The target is PPTI, a Kunitz-type serine protease inhibitor from Pseudocerastes persicus.

Target sequence: EDRPKFCYLPDDPGVCKAHIPRFYYNPASNKCKEFIYGGCGGNANNFETRAECRHTCVASRKGGPRRP

Starting antibody Fv, with heavy (HC) and light (LC) chains each numbered sequentially: VH: EVQLVQSGAEVKKPGSSVKVSCKASGGTFREYAFSWVRQAPGQGLEWMGGILPIYGLTNYAQKFQGRVTITADESTSTAYMELSSLRSEDTAVYYCARLPLSENFLFDSWGQGTLVTVSS VL: NFMLTQPHSVSESPGKTVTISCTRSSGSIGRNNVYWYQQRPGSAPTTVIYRNNKRPSGVPDRFSGSIDSSSNSASLTISGLKTEDEADYYCQSFDDIEFVIVFGGGTKLTVL

Co-folded model of the target and the binder:
Amino acid sequence: EDRPKFCYLPDDPGVCKAHIPRFYYNPASNKCKEFIYGGCGGNANNFETRAECRHTCVASRKGGPRRP
Amino acid sequence: EVQLVQSGAEVKKPGSSVKVSCKASGGTFREYAFSWVRQAPGQGLEWMGGILPIYGLTNYAQKFQGRVTITADESTSTAYMELSSLRSEDTAVYYCARLPLSENFLFDSWGQGTLVTVSS
Amino acid sequence: NFMLTQPHSVSESPGKTVTISCTRSSGSIGRNNVYWYQQRPGSAPTTVIYRNNKRPSGVPDRFSGSIDSSSNSASLTISGLKTEDEADYYCQSFDDIEFVIVFGGGTKLTVL
Repeated sequence: EDRPKFCYLPDDPGVCKAHIPRFYYNPASNKCKEFIYGGCGGNANNFETRAECRHTCVASRKGGPRRP
Repeated sequence: EVQLVQSGAEVKKPGSSVKVSCKASGGTFREYAFSWVRQAPGQGLEWMGGILPIYGLTNYAQKFQGRVTITADESTSTAYMELSSLRSEDTAVYYCARLPLSENFLFDSWGQGTLVTVSS
Repeated sequence: NFMLTQPHSVSESPGKTVTISCTRSSGSIGRNNVYWYQQRPGSAPTTVIYRNNKRPSGVPDRFSGSIDSSSNSASLTISGLKTEDEADYYCQSFDDIEFVIVFGGGTKLTVL
């Protein structure tokens, strides 16, 4: 089962000052939320679309149960 | 003011285990990650692993996988590192360090270090 | 994982400027933040630069950090060198994909 560990990182705009809408996984709510990315740096909890975020961090197990 | 106070120095025999504690004061324990970094005599810093207590999430450097266990006790604000099957090469100063989740893995505070000596 | 490579030692005279490099072996240096630590003998490390170029409270402004994408490296620059700056310096980054922390090998700074 393992949700990638980077899904537990905070949303991080990085060090640049652009204004780019992105999505991150919020572990407390188990949902993908919007944030504004600055365009460089940051971390892997950063997706161009909500669908990509959900697939990566929220995806349910179709092939079997998740393991603790 | 933030402080990380580690348990005292230990002398261990090869094949045994050591558990080092790291008590954190200041700040809210759940807002931080904790890492363990060791430094053998005359050598550089070597990351061993870390924990995000809020999620119970651990990760270990490949070199230590299977020998190291890192835990945290929120009720006492204490992180622990246990290293098993000790060898003489494990003689080092072991540091705990604190990383605010909001700062994306800055080591903002370090413990004083715990010397572990492994000798027969 | 990527590696971070630092010169083994650097030296410079009081009042001058020194630069310590930190070169990333794979992937872009700009992908992950770079942090710098100072360690004096017998002491725990302390942070001098975080998020590539920010200084924690209490760190003099003569310490600065930068990123150079063309050389795929980060740099710690110390101007107005003082004898108290003599220490070991480590760069550090976080591999957010593999979820591991990477330290450079360390640089011994001697102030002559």

All structures and binding effects described here are predicted by computation, and none has been measured.

## Step 1: HC N104P/F107L

Both mutations lie in CDR-H3. HC N104 forms hydrogen bonds with target D12 and N43, while HC F107 has no consistent contact with the target. The N104P/F107L variant is predicted to perform better against PPTI than the starting design, and it becomes the incumbent.

HC P104 gives up the hydrogen bonds and rests against target L9 and P10, while HC L107 stays off the interface. Elsewhere, LC G30 gains a backbone hydrogen bond with target G41 and LC I97 meets target F6. HC L57 and N59 cease to pack against target K5, as does LC F94 against target L9. Proline may suit this nonpolar patch and stiffen the loop, but the gain cannot be assigned to either mutation alone.

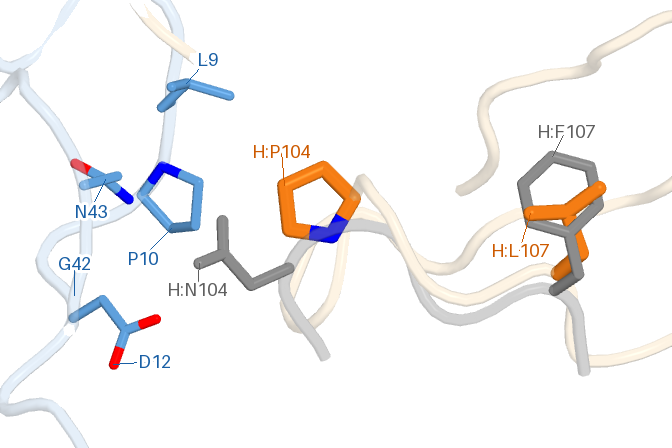
HC N104P/F107L with target L9, P10, D12, G42 and N43, showing old side chains in gray, new ones in orange and target residues in blue. Dashes in these pictures mark polar contacts in a single prediction; some don't hold up in repeat predictions, and the text doesn't count them.

## Step 2: HC Y55Q/LC F99W

HC Y55, in CDR-H2, lies against target Y8 and P27, and LC F99, in CDR-L3, against target K5, F6 and L9. The double mutant is expected to bind less avidly than the incumbent and is discarded.

HC Q55 keeps target Y8 but loses P27, and LC W99 exchanges target F6 for Y8. HC L57 and N59 regain their packing with target K5, but HC P104 loses target L9 and LC G30 its bond to target G41. Glutamine may offer too little flat surface, or tryptophan may be too bulky for its site; the two effects are not separated.

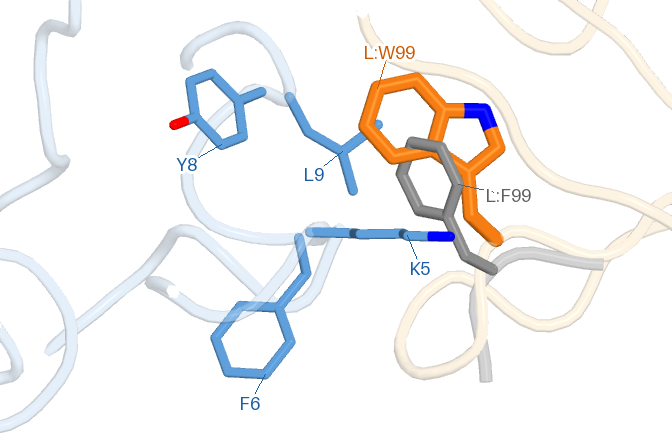
LC F99W with target K5, F6, Y8 and L9.

## Step 3: LC G30I

LC G30, in CDR-L1, shares a backbone-to-backbone hydrogen bond with target G41. Applied to this binder, G30I yields predicted binding about equivalent to that of the incumbent, which stays in place.

LC I30 only grazes target G41. The hydrogen bond therefore seems to contribute little, and the added side chain finds no substantial surface to cover.

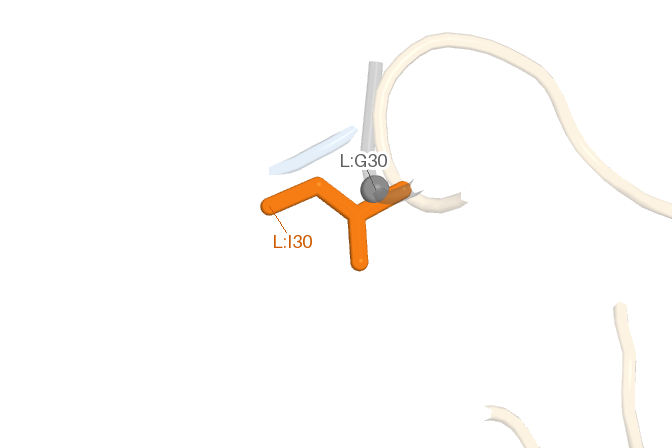
LC G30I, with no target residue near enough to be drawn.

## Step 4: HC D108G

HC D108, in CDR-H3, makes no lasting contact with the target. Carrying D108G, the binder is slightly improved in predicted binding and becomes the incumbent.

The glycine is also out of contact, although HC L57 again packs against target K5. Removing a charge or freeing the backbone might let the loop settle differently, but the contacts offer no direct explanation for this small gain.

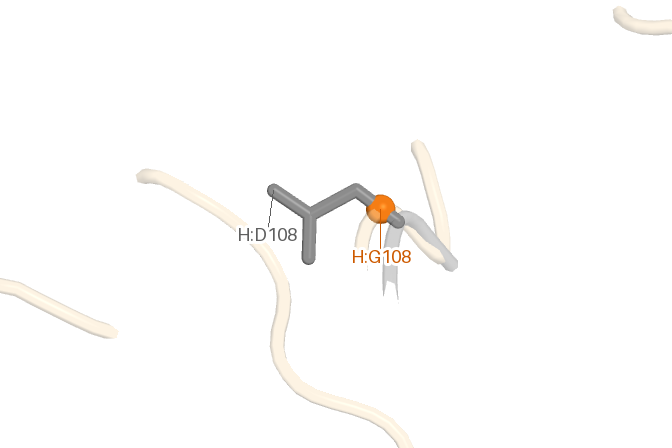
HC D108G, with no target residue within drawing range.

## Step 5: LC G30I with HC G108 present

The CDR-L1 mutation recurs in the new incumbent, where LC G30 only brushes target G41. In this model, G30I appears to leave the binder no better or worse at binding PPTI, and it is not retained.

LC I30 keeps the same marginal contact, and LC D96 loses its packing with target A44. As in step 3, the position seems to tolerate isoleucine without benefiting from it.

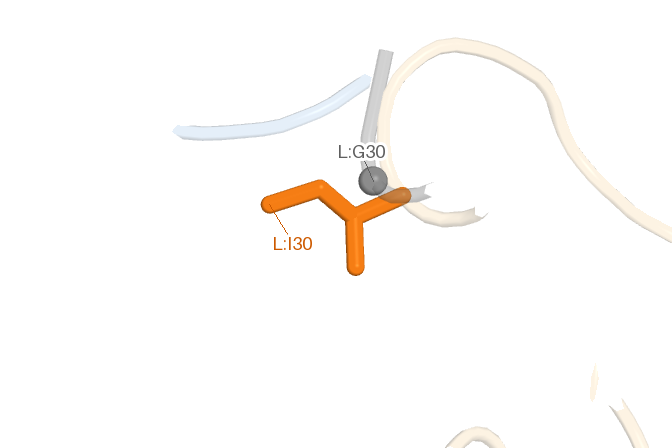
LC G30I, with no target residue close enough to appear.

## Step 6: HC L57F/S102L

HC L57, in CDR-H2, sits against target K5 and Y8, while HC S102, in CDR-H3, just reaches target P10. Against the target, the L57F/S102L variant is predicted to perform worse than the incumbent, and both mutations are dropped.

HC F57 keeps the same partners, and HC L102 still only skims target P10. LC D96 loses its packing with target A44, and LC F99 with target F6. The larger side chains may shift the binder enough to loosen CDR-L3, though similar contacts at the mutated sites leave the cause uncertain.

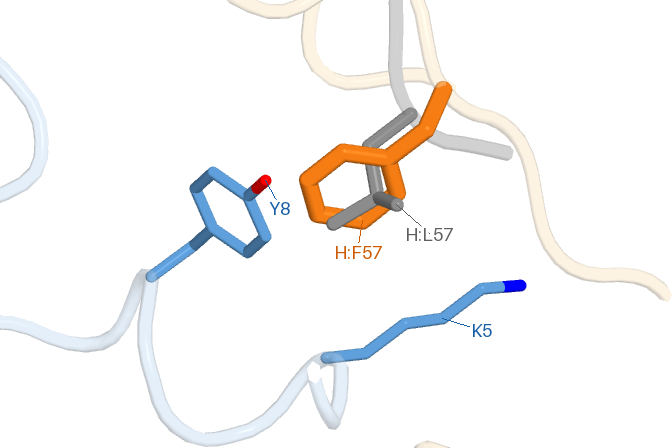
HC L57F with target K5 and Y8.

## Step 7: LC D96Q

LC D96, in CDR-L3, fits against target N43 and A44 and hydrogen bonds to the A44 backbone. By prediction, the D96Q mutant should bind far less avidly than the incumbent, so aspartate stays.

LC Q96 preserves these contacts and adds target L9, while HC L57 loses target K5. These changes hardly account for so large a decline. A short, charged carboxylate may be a better partner for the target backbone than a longer, neutral amide.

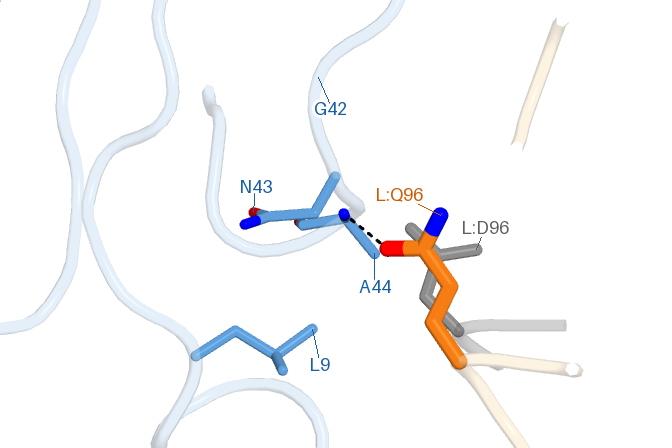
LC D96Q with target L9, G42, N43 and A44.

## Step 8: HC P104Y/LC R51H

HC P104 rests against target L9 and P10. LC R51, in CDR-L2, forms a salt bridge with target D12 and a hydrogen bond to the backbone of target G14. Together, the mutations yield a binder computed to be looser than the incumbent, and neither is kept.

HC Y104 retains the proline's partners, and HC Y55 gains a hydrogen bond to the backbone of target A28. LC H51 touches target V15 but loses the arginine's polar interactions, probably because histidine is shorter and mostly neutral. That loss is a plausible cause, although removal of the proline may also contribute.

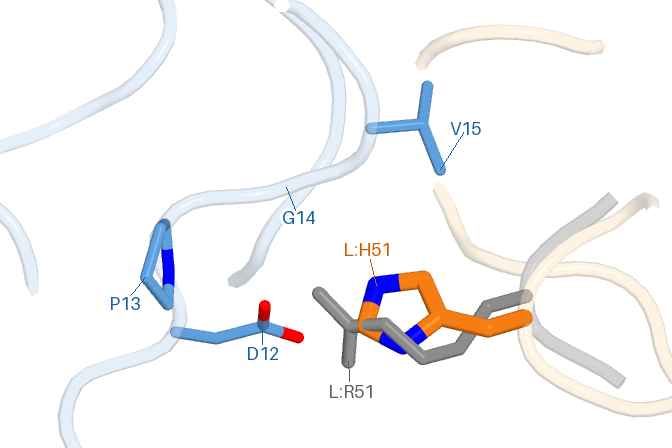
LC R51H with target D12, P13, G14 and V15.

## Step 9: HC P104Q/LC I101V

HC P104 contacts target L9 and P10, whereas LC I101, in CDR-L3, has no regular partner on the target. Carrying both mutations, the binder is impaired in predicted binding, and the incumbent stands.

HC Q104 makes only glancing contact with target P13. HC L52, L101 and E103 now meet target Y8, P10 and D12, respectively, but HC F105 leaves target L9 and the salt bridge from LC R51 to target D12 breaks. This rearrangement is consistent with proline organizing CDR-H3, although an effect of LC I101V cannot be excluded.

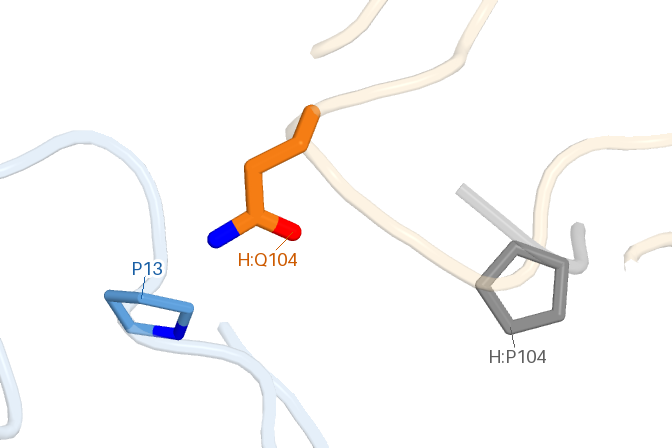
HC P104Q with target P13, the old binder superimposed on the new pose.

## Step 10: LC R51Y

LC R51 pairs with the charge of target D12 and bonds to the backbone of target G14. The R51Y variant is predicted to perform on par with the incumbent and is not carried forward.

LC Y51 hydrogen bonds to the same partners and lays its ring against target D12, G14 and V15, while LC I97 picks up target P68. A positive charge thus appears dispensable here, provided the side chain still makes the polar contacts that histidine misses in step 8.

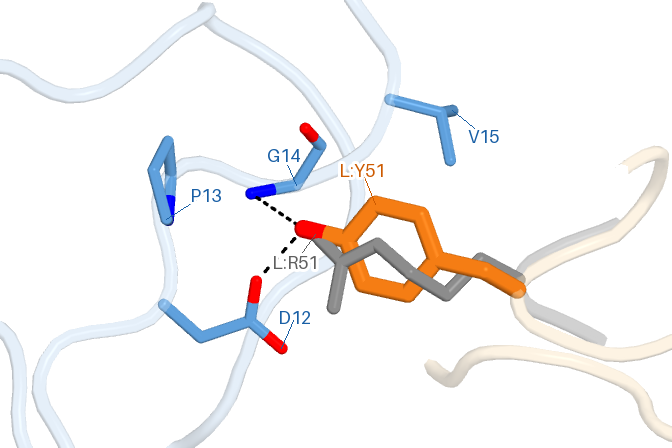
LC R51Y with target D12, P13, G14 and V15.

## Step 11: LC R31D

LC R31, in CDR-L1, makes only light contact with target G41, G42, N43 and A44. The R31D mutant is expected to bind far less avidly than the incumbent and is rejected.

LC D31 remains at the fringe of target G41 and G42, and LC R51 gains contact with target V15. Such modest changes do not explain the penalty. The cause may be electrostatic, since the reversal places a second carboxylate near the target loop that LC D96 engages.

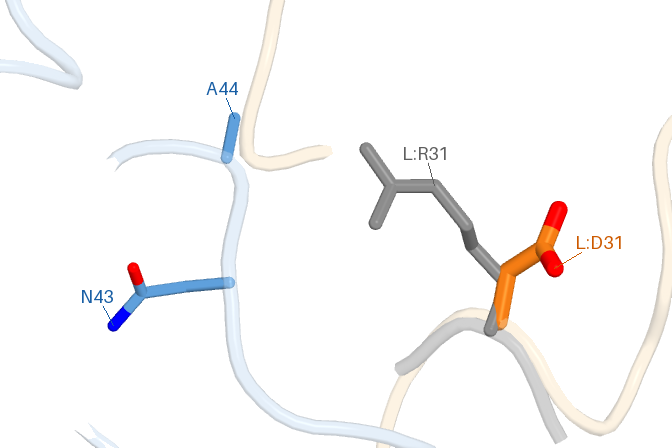
LC R31D with target N43 and A44.

## Step 12: HC L101F

HC L101, in CDR-H3, scarcely reaches target P10. L101F yields a binder modelled as roughly equivalent to the incumbent, so leucine is retained.

HC F101 packs more fully against target P10 and LC R51 meets target V15, but packing is lost between LC D96 and target A44 and between LC F99 and target F6. The gains may simply offset the losses.

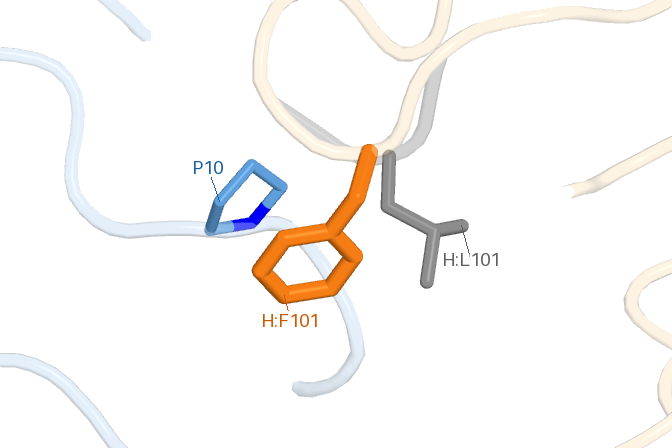
HC L101F with target P10.

## Step 13: LC F99E

The ring of LC F99 lies against target K5, F6 and L9. Carrying F99E, the binder is severely impaired in predicted binding relative to the incumbent, and the mutation is discarded.

The complex cannot be modelled reliably, so no contacts are assigned to LC E99. A carboxylate is probably a poor substitute for an aromatic ring on this largely nonpolar patch, even with target K5 nearby.

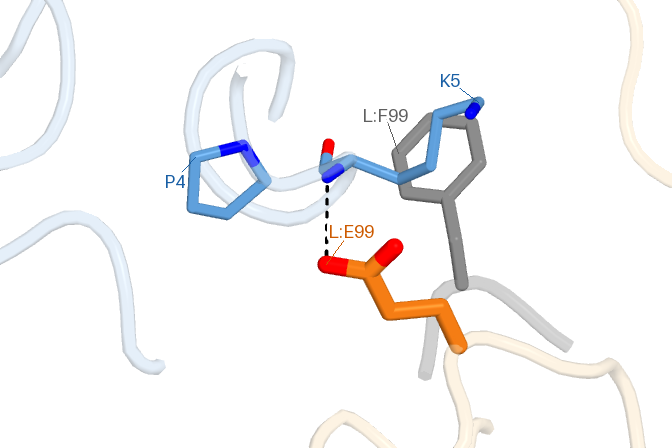
LC F99E with target P4 and K5, the old binder superimposed on the new pose.

## Step 14: HC L99G

HC L99, at the start of CDR-H3, has no persistent contact with the target. In this model, L99G appears to leave the binder better at binding PPTI than the incumbent, and it is retained.

HC G99 is likewise out of contact, and HC P104 loses target L9 while keeping P10. The contacts do not explain the improvement; removing bulk at the base of the loop may allow a more favorable conformation.

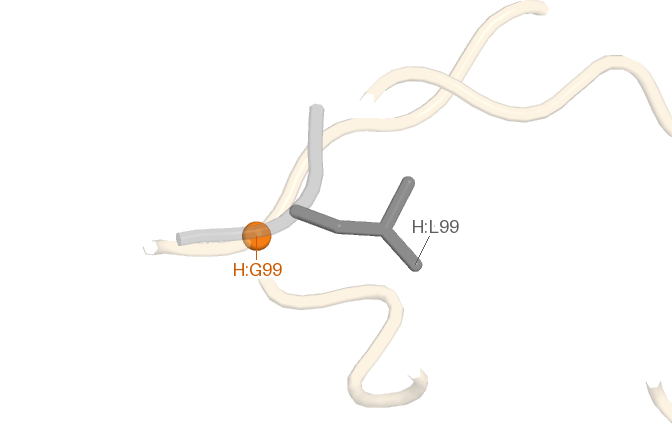
HC L99G, with no target residue near enough to be shown.

## Final design and target preferences

The best design carries HC L99G/N104P/F107L/D108G, all in CDR-H3, with the light chain unchanged. It is predicted to bind far better than the starting design, and its interface is modelled with moderate confidence.

Final sequence: VH: EVQLVQSGAEVKKPGSSVKVSCKASGGTFREYAFSWVRQAPGQGLEWMGGILPIYGLTNYAQKFQGRVTITADESTSTAYMELSSLRSEDTAVYYCARGPLSEPFLLGSWGQGTLVTVSS VL: NFMLTQPHSVSESPGKTVTISCTRSSGSIGRNNVYWYQQRPGSAPTTVIYRNNKRPSGVPDRFSGSIDSSSNSASLTISGLKTEDEADYYCQSFDDIEFVIVFGGGTKLTVL

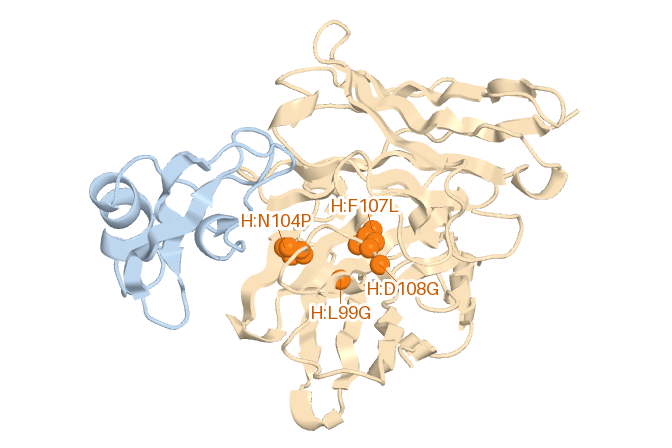
The final complex, with the target in pale blue, the binder in pale orange and side chains that differ from the start as orange spheres.

The predictions favor a binder that covers target K5, F6, Y8, L9 and P10 with aromatic and aliphatic side chains. LC F99 is central, supported by LC I97 and HC Y55, L57, P104 and F105, while HC T58 and N59 hydrogen bond to target K5. In CDR-H3, they favor glycine at HC 99 and, slightly, at HC 108, both out of contact with the target. Proline at HC 104 and leucine at HC 107 are favored as a pair.

On the polar side of the site, the predictions favor aspartate at LC 96 against target N43 and A44, with arginine nearby at LC 31. LC 51 is best served by a long hydrogen-bond donor, arginine or tyrosine, that reaches target D12 and the G14 backbone. LC N33 also bonds to target D12, and LC N52 contacts target V15. Like charges remain close between HC E103 and target D12 and between LC K54 and target K17, but neither is tested.

The changes most clearly disfavored in the predictions are an acidic residue at LC 31 or LC 99 and glutamine at LC 96. With less certainty, since each occurs only in a double mutant, they also argue against replacing HC Y55 or P104, placing histidine at LC 51, or enlarging HC L57, HC S102 or LC F99.